The target is peroxyureidoacrylate/ureidoacrylate amidohydrolase RutB, from Streptomycetaceae.

Target sequence: MSPTFHRAALMVIDMQDDMRPLMHRPARTIAVIAELSARARAMDVPVITVRQRGCGDVLPELAPHAGEPVVTKSSADAFLDTDLGSTLTRLAVTELLITGFATENCVETTARRSLSEGYDLTLVSDAHTTSLRPAGSAFAPPDQAIAHHNEIYRHIDFPARSIRVLPAAEVDFGVPSSRGGVRGSLAGGCVG

Starting binder, a 63-residue minibinder: MSKYIISEDGRRIKAPPAFRRLVQGRIVKDLDVQPDPDDPGYRIVSFRLGSMEVVLQLPEDDD

In silico complex, binder last:
């Protein structure tokens, strides 16, 4: 059943000075997030900046505008021991669009927690990135890790929530996500 | 704190502020520096520090 009210928020996770040297393709990711943030602001969609404590300032290209919420966290989960939950309630948010760093860490943890908290979710497929890897790392190469993570979200299912994976160019803040239990090509919720 | 990543062959790379304490007083091994084909003006710098392997994207600077 579709909610009678829909309000998206854009989350920008951990795009910070001290983390930038670790990022795979930071310039491209920063540009995508900046463009998406500008569109969100033009549509009065809240832009919520999440920062990891002790990891430097938010990148200047992505600096929060005056009055926008800034959430400081000490774990991978942006909800844990923060005011994110109360902030989202105050803003009457029902859907989260997730961007930032790192794909399989803070982005994954917060996205999965958002679904468990009852939010509809859009993972912005070209607006998150992960770290550079040394040779022989147990982590997949960054582009593979990003693609793998996006593919997981195309196939997982949560009851009574929509889950979408969209590139930033396909995000339309004027169109609410459809309510759905089943997304992607896989049968039921028994895979993935 | 050292402002540079210093390799055993004498090369120096300007260290980003967050990594200056890590490299302080130490010589890195296996330093590799390649232009980043995806991001002009940047390079991919990798090195080993003891058992730790580090890979960074840094600006192209006069080191």
């Amino acid at each position: 059943m579709s909610p009678t009210f829909h309000r998206a928020a854009l989350m920008v996770i951990d795009m910070q000075d001290d983390m930038r040297p670790l990022m795979h393709r930071p310039a491209r990711t920063i540009a995508v997030i900046a463009e998406l943030s500008a569109r969100a602001r033009a549509m009065d969609v809240p832009v919520i900046t999440v920062r990891q404590r002790g990891c430097g300032d938010v990148l200047p290209e992505l600096a929060p505008h005056a009055g926008e919420p800034v959430v400081t966290k000490s774990s991978a989960d942006a909800f844990l021991d923060t005011d994110l939950g109360s902030t989202l309630t105050r803003l009457a948010v029902t859907e989260l669009l997730i961007t930032g760093f790192a794909t399989e860490n803070c982005v994954e943890t917060t996205a999965r927690r958002s679904l468990s908290e009852g939010y509809d979710l859009t993972l912005v497929s070209d607006a998150h990135t992960t770290s550079l890897r040394p040779a022989g790392s147990a982590f997949a190469p960054p582009d593979q890790a990003i693609a793998h993570h996006n593919e997981i979200y195309r196939h997982i299912d949560f009851p009574a929530r929509s889950i979408r994976v969209l590139p930033a160019a396909e995000v339309d803040f004027g169109v609410p996500s459809s309510r759905g239990g089943v997304r992607g090509s896989l049968a039921g919720g028994c895979v993935g | 704190m050292s402002k540079y990543i210093i390799s055993e062959d004498g090369r120096r790379i300007k260290a980003p502020p967050a990594f200056r304490r890590l490299v302080q007083g130490r010589i890195v091994k296996d330093l590799d520096v390649q232009p980043d084909p995806d991001d002009p003006g940047y390079r991919i710098v990798s090195f080993r520090l003891g058992s730790m392997e580090v890979v960074l994207q840094l600006p192209e600077d006069d080191d």

The structures and the changes in binding reported here are a computational model's predictions, not observations.

## Step 1: F19Y/Y42A

Should F19Y/Y42A be adopted, the model expects the target to be held far more weakly. In the parent, here the starting design, binder Phe19 sat in helix 1 against the target's Pro21 and Leu22. Binder Tyr42, in strand 4, lay against target Arg20 and hydrogen-bonded to it. The model could not place the double variant reliably, so its new contacts are unknown. Alanine is too small to replace tyrosine's contact with Arg20, which may have contributed. The parent was kept.

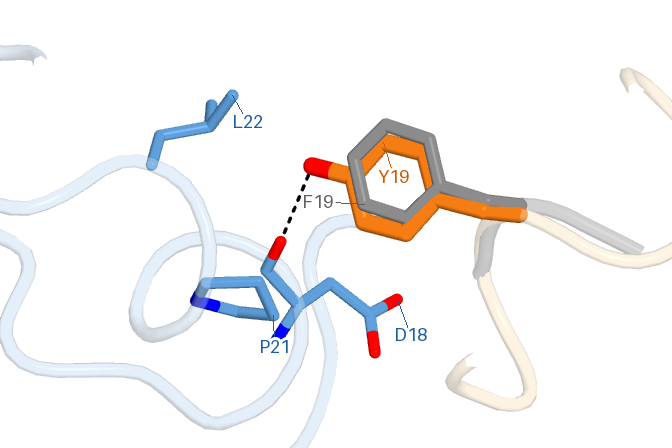
Binder mutation F19Y beside target residues Asp18, Pro21 and Leu22, with the old side chain in gray, the new one in orange and the target's residues in blue. Here and below, any dashes link polar atoms that lie close in one sampled model; some don't hold up in repeat predictions, and the text doesn't count them.

## Step 2: D38N/D39S

With D38N/D39S applied, binding to the target was presumably much reduced, according to the model. Both residues were in a binder loop. Asp38 formed a salt bridge with target Arg25, while Asp39 only grazed target Pro26 and Ala27. No trustworthy arrangement of the variant emerged. Both mutations removed a negative charge, and the loss at position 38, opposite a positively charged arginine, is a plausible cause. The starting design remained the parent.

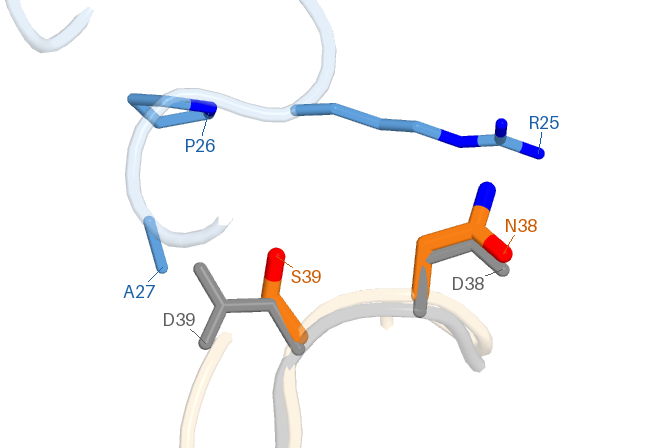
Binder mutations D38N and D39S, laid onto the earlier design's pose, near target residues Arg25, Pro26 and Ala27.

## Step 3: P16V/L58T

With P16V/L58T introduced, the predicted affinity of the binder for the target fell sharply. Binder Pro16, in a loop, rested against target Pro21, and binder Leu58, in strand 5, made slight contact with the same proline. The model did not settle on a dependable pose for the variant. Threonine is more polar than leucine and probably suits a nonpolar proline less well, though Leu58 had touched it so lightly that this may explain little. The parent did not change.

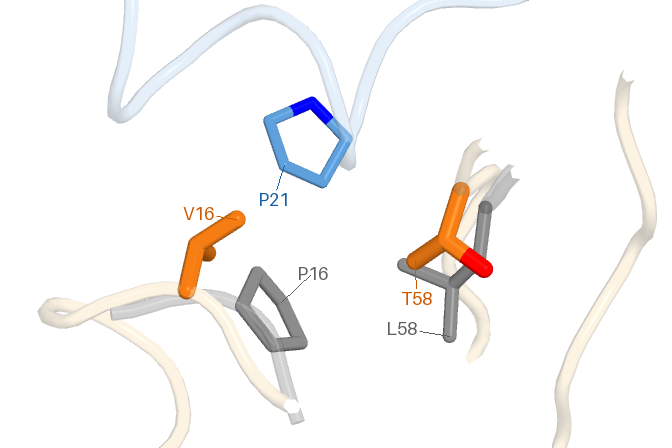
Binder mutations P16V and L58T near target residue Pro21.

## Step 4: E53V/Q57I

Put simply, E53V/Q57I was predicted to make this binder stick to the target much less tightly. Both positions were in strand 5. Binder Glu53 lay against target Pro134. Binder Gln57 touched target Pro26, and its backbone hydrogen-bonded to the backbone of target Pro21. The variant's position on the target could not be predicted with confidence. The parent's contacts do not explain the size of the loss: valine is not an obvious mismatch for a proline, and isoleucine also has a backbone that can hydrogen-bond. The starting design stayed in place.

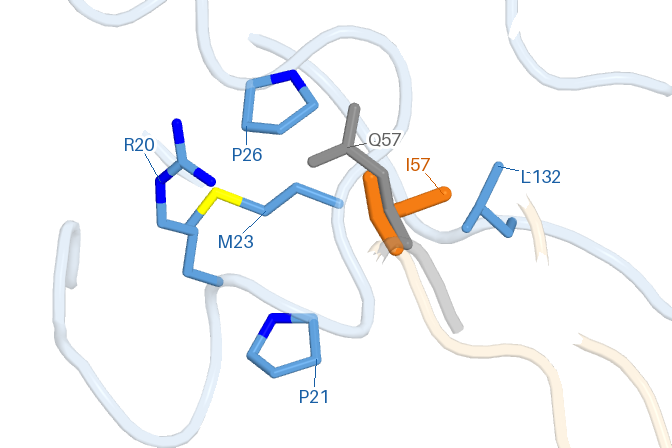
Binder mutation Q57I, laid onto the earlier design's pose, among target residues Arg20, Pro21, Met23, Pro26 and Leu132.

## Step 5: Y42E/L56F

Should Y42E/L56F be adopted, the target would, by prediction, be held far more weakly. Binder Tyr42 made its hydrogen bond and side-chain contact with target Arg20, and binder Leu56, in strand 5, sat against target Pro21. Once again the variant had no reliable modelled pose. Glutamate has the charge to attract an arginine but lacks tyrosine's aromatic ring, so charge alone may not have been an adequate substitute. The effect of L56F cannot be separated from that of Y42E. Neither mutation was carried forward.

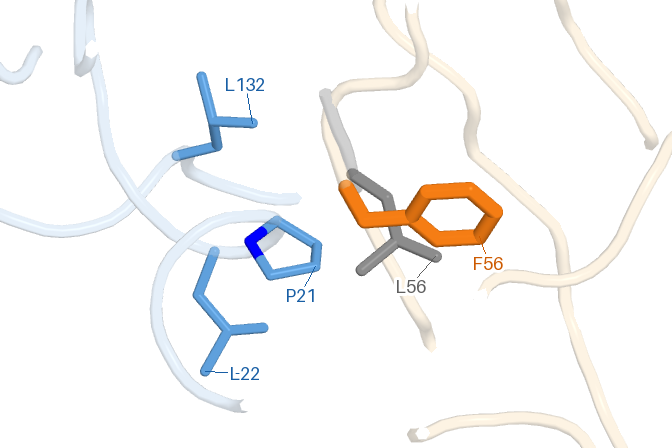
Binder mutation L56F near target residues Pro21, Leu22 and Leu132.

## Step 6: D38N/D39E/Y42F/I44E

With D38N/D39E/Y42F/I44E applied, binding to the target was presumably much reduced, in the model's estimate. Binder Asp38 had its salt bridge to target Arg25, Asp39 its slight contact with Pro26 and Ala27, and Tyr42 its hydrogen bond to Arg20. Binder Ile44, in strand 4, lay against target Leu132. The model gave no firm placement for the quadruple variant. I44E set a charged side chain where a nonpolar one had met a leucine, a likely handicap, but four simultaneous changes prevent any firm assignment. The parent was retained.

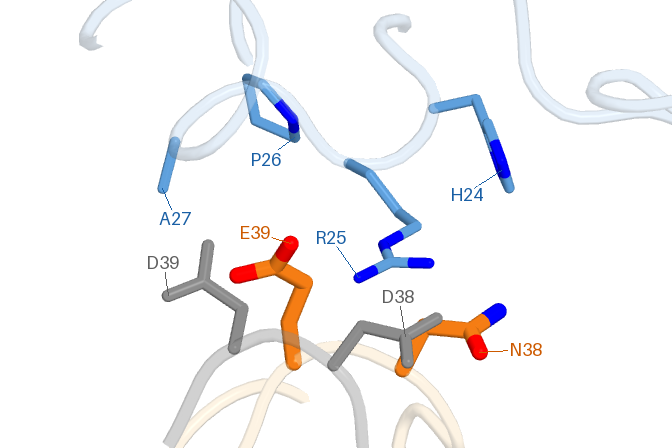
Binder mutations D39E and D38N near target residues His24, Arg25, Pro26 and Ala27.

## Step 7: F19Y/E53W/V55A/Q57N

With F19Y/E53W/V55A/Q57N introduced, the affinity of the binder for the target fell, according to the prediction. This variant did have a usable pose. Binder Tyr19 still touched target Pro21 and Leu22, and its side chain gained a hydrogen bond to the backbone of Asp18. Trp53 reached target Ala135 as well as Pro134. Asn57 kept the backbone bond to Pro21, and binder Asp39 gained a salt bridge with target Arg20. Against these gains, Ala55 in strand 5 touched target Leu132 and Pro134 but no longer Arg133, as Val55 had. The smaller alanine may have covered the target less well. The starting design was still the parent.

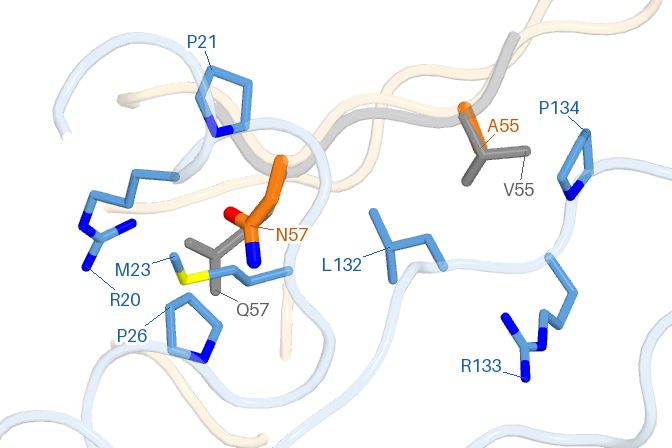
Binder mutations Q57N and V55A among target residues Arg20, Pro21, Met23, Pro26, Leu132, Arg133 and Pro134.

## Step 8: E53N/Q57N

Put simply, E53N/Q57N was predicted to make this binder stick to the target more tightly. Binder Glu53 had rested on target Pro134; Asn53 instead touched Ala135, and its side chain hydrogen-bonded to that residue's backbone. Asn57 preserved the backbone bond to target Pro21 and touched both Pro21 and Pro26. Elsewhere, binder Asp39 gained a salt bridge with target Arg20 and contact with Ala27. Asparagine's small, uncharged polar side chain may suit the exposed backbone at Ala135. Asn57 had also been present in step 7, so it did not guarantee a gain by itself. Both mutations were carried forward, giving a new parent.

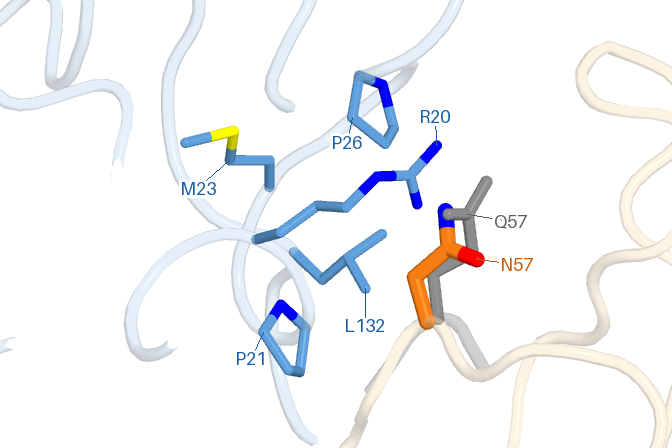
Binder mutation Q57N among target residues Arg20, Pro21, Met23, Pro26 and Leu132.

## Step 9: D39E/V54Y

Should D39E/V54Y be adopted, the target is expected to be held more tightly. In the loop, binder Glu39 kept the salt bridge to target Arg20 and the contact with Ala27 that Asp39 had made. In strand 5, Tyr54 met target Pro134 only marginally, just as Val54 had. Glutamate preserved the negative charge facing Arg20, which fits the retained salt bridge, but the listed contacts do not account for the improvement. Both mutations joined the parent.

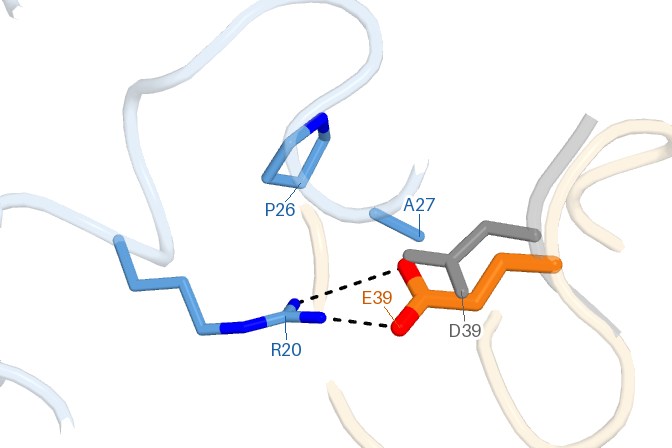
Binder mutation D39E near target residues Arg20, Pro26 and Ala27.

## Step 10: K3D/S46T

With K3D/S46T applied, binding to the target was presumably maintained, at about the parent's predicted level. Position 3 was in a binder loop and position 46 in strand 4. Neither residue made consistent contact with the target before or after the change. Even the reversal of charge at position 3 had little predicted effect, probably because it occurred away from the interface. The parent from step 9 was kept without these mutations.

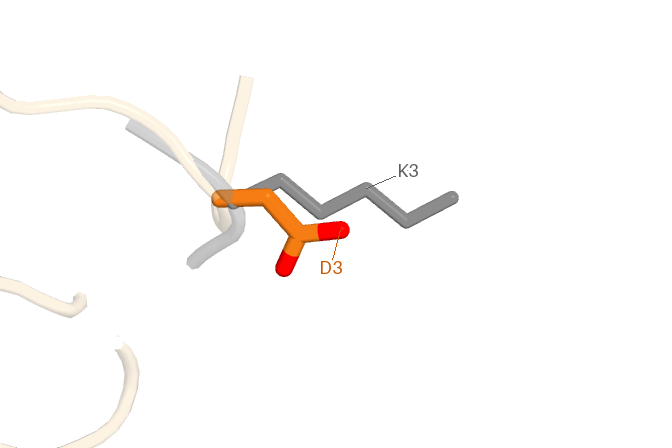
Binder mutation K3D, with no target residue close enough to be drawn.

## Step 11: V55T/N57R

With V55T/N57R introduced, the predicted affinity of the binder for the target dropped steeply. Binder Thr55 still touched target Leu132 and Pro134 but lost Arg133. Arg57 kept the backbone bond to target Pro21 and gained contact with Pro26. Nearby, however, binder Glu39 lost its salt bridge with target Arg20, and binder Tyr42 lost its contact with that same arginine. Adding a positive charge to a binder that faces several target arginines was probably unfavorable, though V55T may have contributed. Both mutations were dropped.

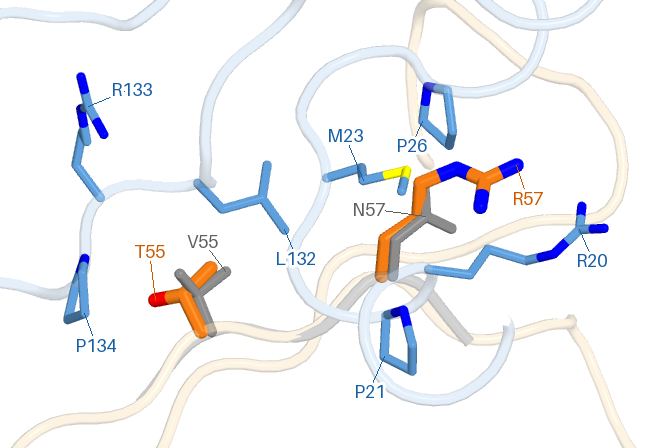
Binder mutations V55T and N57R among target residues Arg20, Pro21, Met23, Pro26, Leu132, Arg133 and Pro134.

## Step 12: L22M/V28A/P37E/E60A

Put simply, L22M/V28A/P37E/E60A was predicted to make this binder stick to the target more tightly. Binder position 22 was in helix 1, and positions 28, 37 and 60 were in loops. None had a lasting contact with the target, either in the parent or in the variant. The contacts therefore give no reason for the gain, and the four mutations were not tested apart. All were carried forward into the parent.

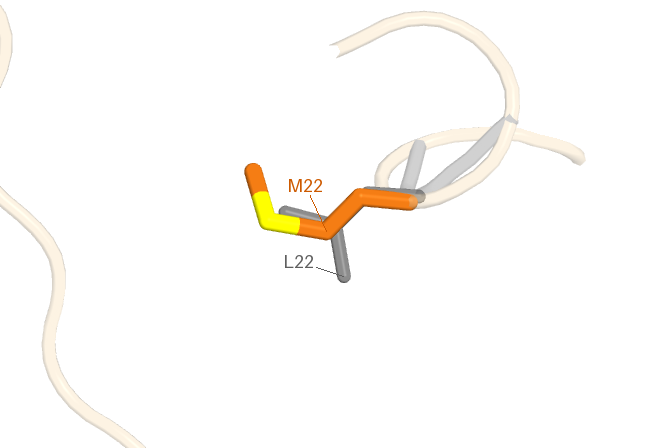
Binder mutation L22M, with no target residue close enough to be drawn.

## Step 13: F19W/N53V/L56W/N57W

Should F19W/N53V/L56W/N57W be adopted, the model foresees the target being held far more weakly. In the parent, binder Phe19 touched target Pro21 and Leu22, while Leu56 and Asn57 both met Pro21. Binder Asn53 used its side chain to hydrogen-bond to the backbone of Ala135. No convincing pose was found for the variant. Three large tryptophans may have been too bulky for this closely shared area, and valine could not have replaced the side-chain hydrogen bond of Asn53. The parent survived unchanged.

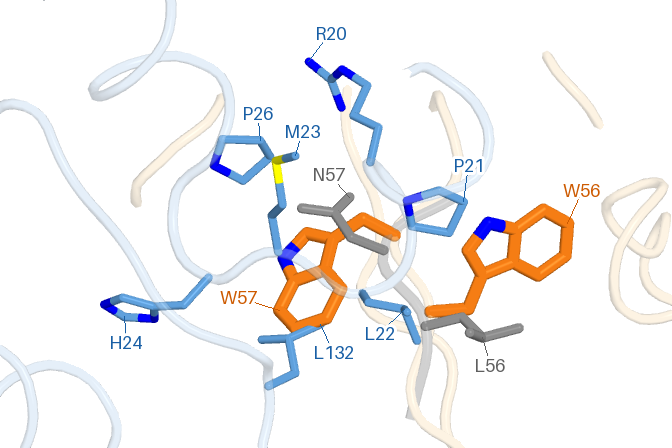
Binder mutations N57W and L56W, laid onto the earlier design's pose, among target residues Arg20, Pro21, Leu22, Met23, His24, Pro26 and Leu132.

## Step 14: I44V/V55Y

With I44V/V55Y applied, binding to the target was presumably much reduced, as the model saw it. Binder Ile44 lay against target Leu132, and binder Val55 touched Leu132, Arg133 and Pro134. The variant's pose was too uncertain to interpret. Tyrosine is much larger than valine and may not have fitted where Val55 met three target residues. I44V was a milder change, but its share is unknown. Neither mutation was kept.

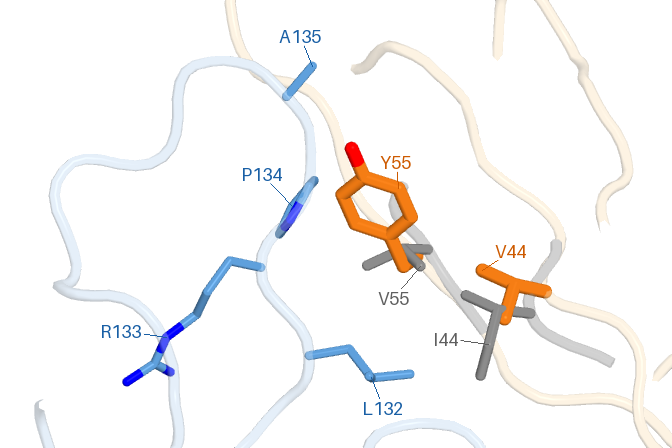
Binder mutations V55Y and I44V, laid onto the earlier design's pose, near target residues Leu132, Arg133, Pro134 and Ala135.

## Step 15: D38E/Y42S

With D38E/Y42S introduced, the affinity of the binder for the target fell, by the model's prediction. In this parent, binder Asp38 formed salt bridges with target Arg25 and Arg28. Glu38 lost both and made only glancing contact with Arg25. Ser42 lost the contact that Tyr42 had made with target Arg20. Binder Glu39 and Asn57 each gained contact with target Pro26, without offsetting the loss. Glutamate carries the same charge as aspartate, so its greater length may have been the difficulty at position 38. The parent was retained.

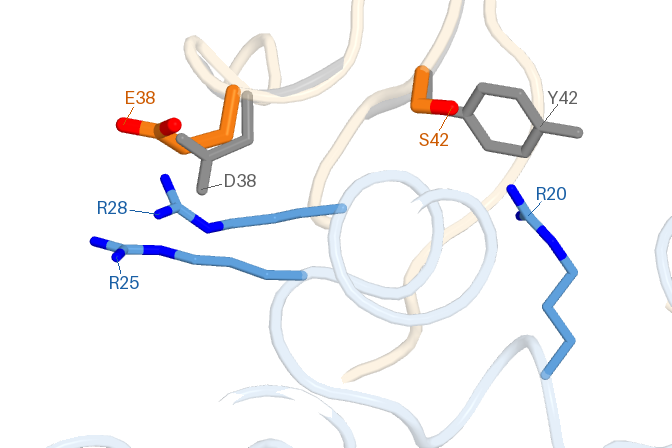
Binder mutations D38E and Y42S near target residues Arg20, Arg25 and Arg28.

## Step 16: A18S/D38S/I44T/L58F

Put simply, A18S/D38S/I44T/L58F was predicted to make this binder stick to the target much less tightly. Binder Ala18, in helix 1, touched target Asp18; Asp38 bridged Arg25 and Arg28; Ile44 met Leu132; and Leu58 lay against Pro21. The model offered no secure pose for the variant. Serine at position 38 removed the negative charge facing two arginines, a probable contributor, although the other three changes could also have mattered. None of the four mutations was kept.

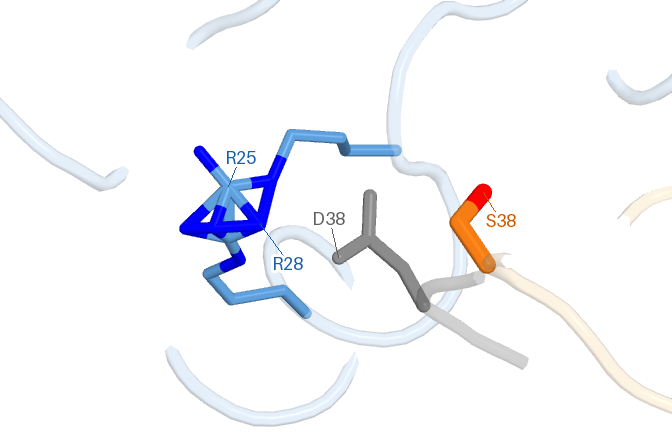
Binder mutation D38S, laid onto the earlier design's pose, near target residues Arg25 and Arg28.

## The final design

The parent from step 12 stood as the best design overall. It combined E53N/Q57N, D39E/V54Y and L22M/V28A/P37E/E60A, and was predicted to bind far more tightly than the starting design.

Final binder: MSKYIISEDGRRIKAPPAFRRMVQGRIAKDLDVQPDEDEPGYRIVSFRLGSMNYVLNLPADDD

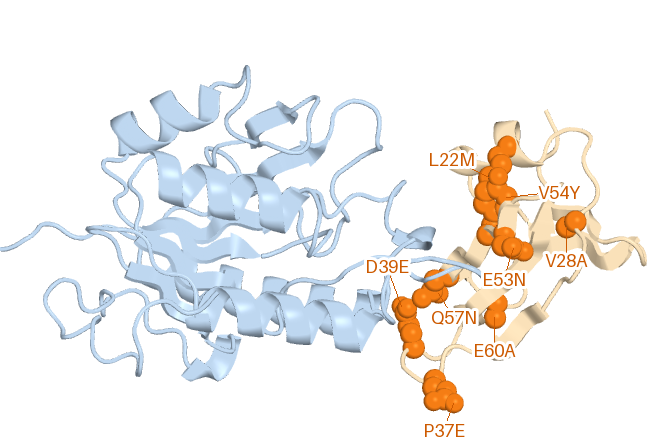
The whole final complex, with the target in pale blue, the binder in pale orange and the side chains that differ from the start shown as orange spheres.

## What this target wants from a binder

The predictions favor a binder that meets three neighboring features of the target. Around target Pro21 and Leu22, they favor compact nonpolar side chains: Pro16, Phe19, Leu56 and Leu58 in the binder. Tyrosine at position 19 could still make the contact, so its cost is uncertain. Larger aromatic residues at 56 and 58 appeared only in weaker combinations.

At target Arg20, Arg25 and Arg28, the predictions favor acidic side chains at binder positions 38 and 39, with Tyr42 beside Arg20. Position 38 seemed particular: asparagine, serine and even glutamate all occurred in losing sets. Position 39 accepted either aspartate or glutamate in improved designs. Alanine, glutamate, phenylalanine and serine at position 42 all accompanied losses, though never alone.

Along target Leu132 to Ala135, the predictions favor Ile44 and Val55, with Asn53 hydrogen-bonding to the backbone of Ala135. Alanine, threonine and tyrosine at position 55 all came with losses, which suggests a medium-sized nonpolar side chain. At position 57, asparagine was compatible with improvement, whereas isoleucine, arginine and tryptophan appeared in poorer variants.

The changes to avoid, on this evidence, are losing the acidic residue at 38, adding positive charge near the arginines, placing charge against Leu132, and crowding strand 5 with large aromatic residues. Most mutations were tested together, so these remain tendencies rather than rules for single residues. Some predicted gains also came from positions with little or no target contact, and their cause remains open.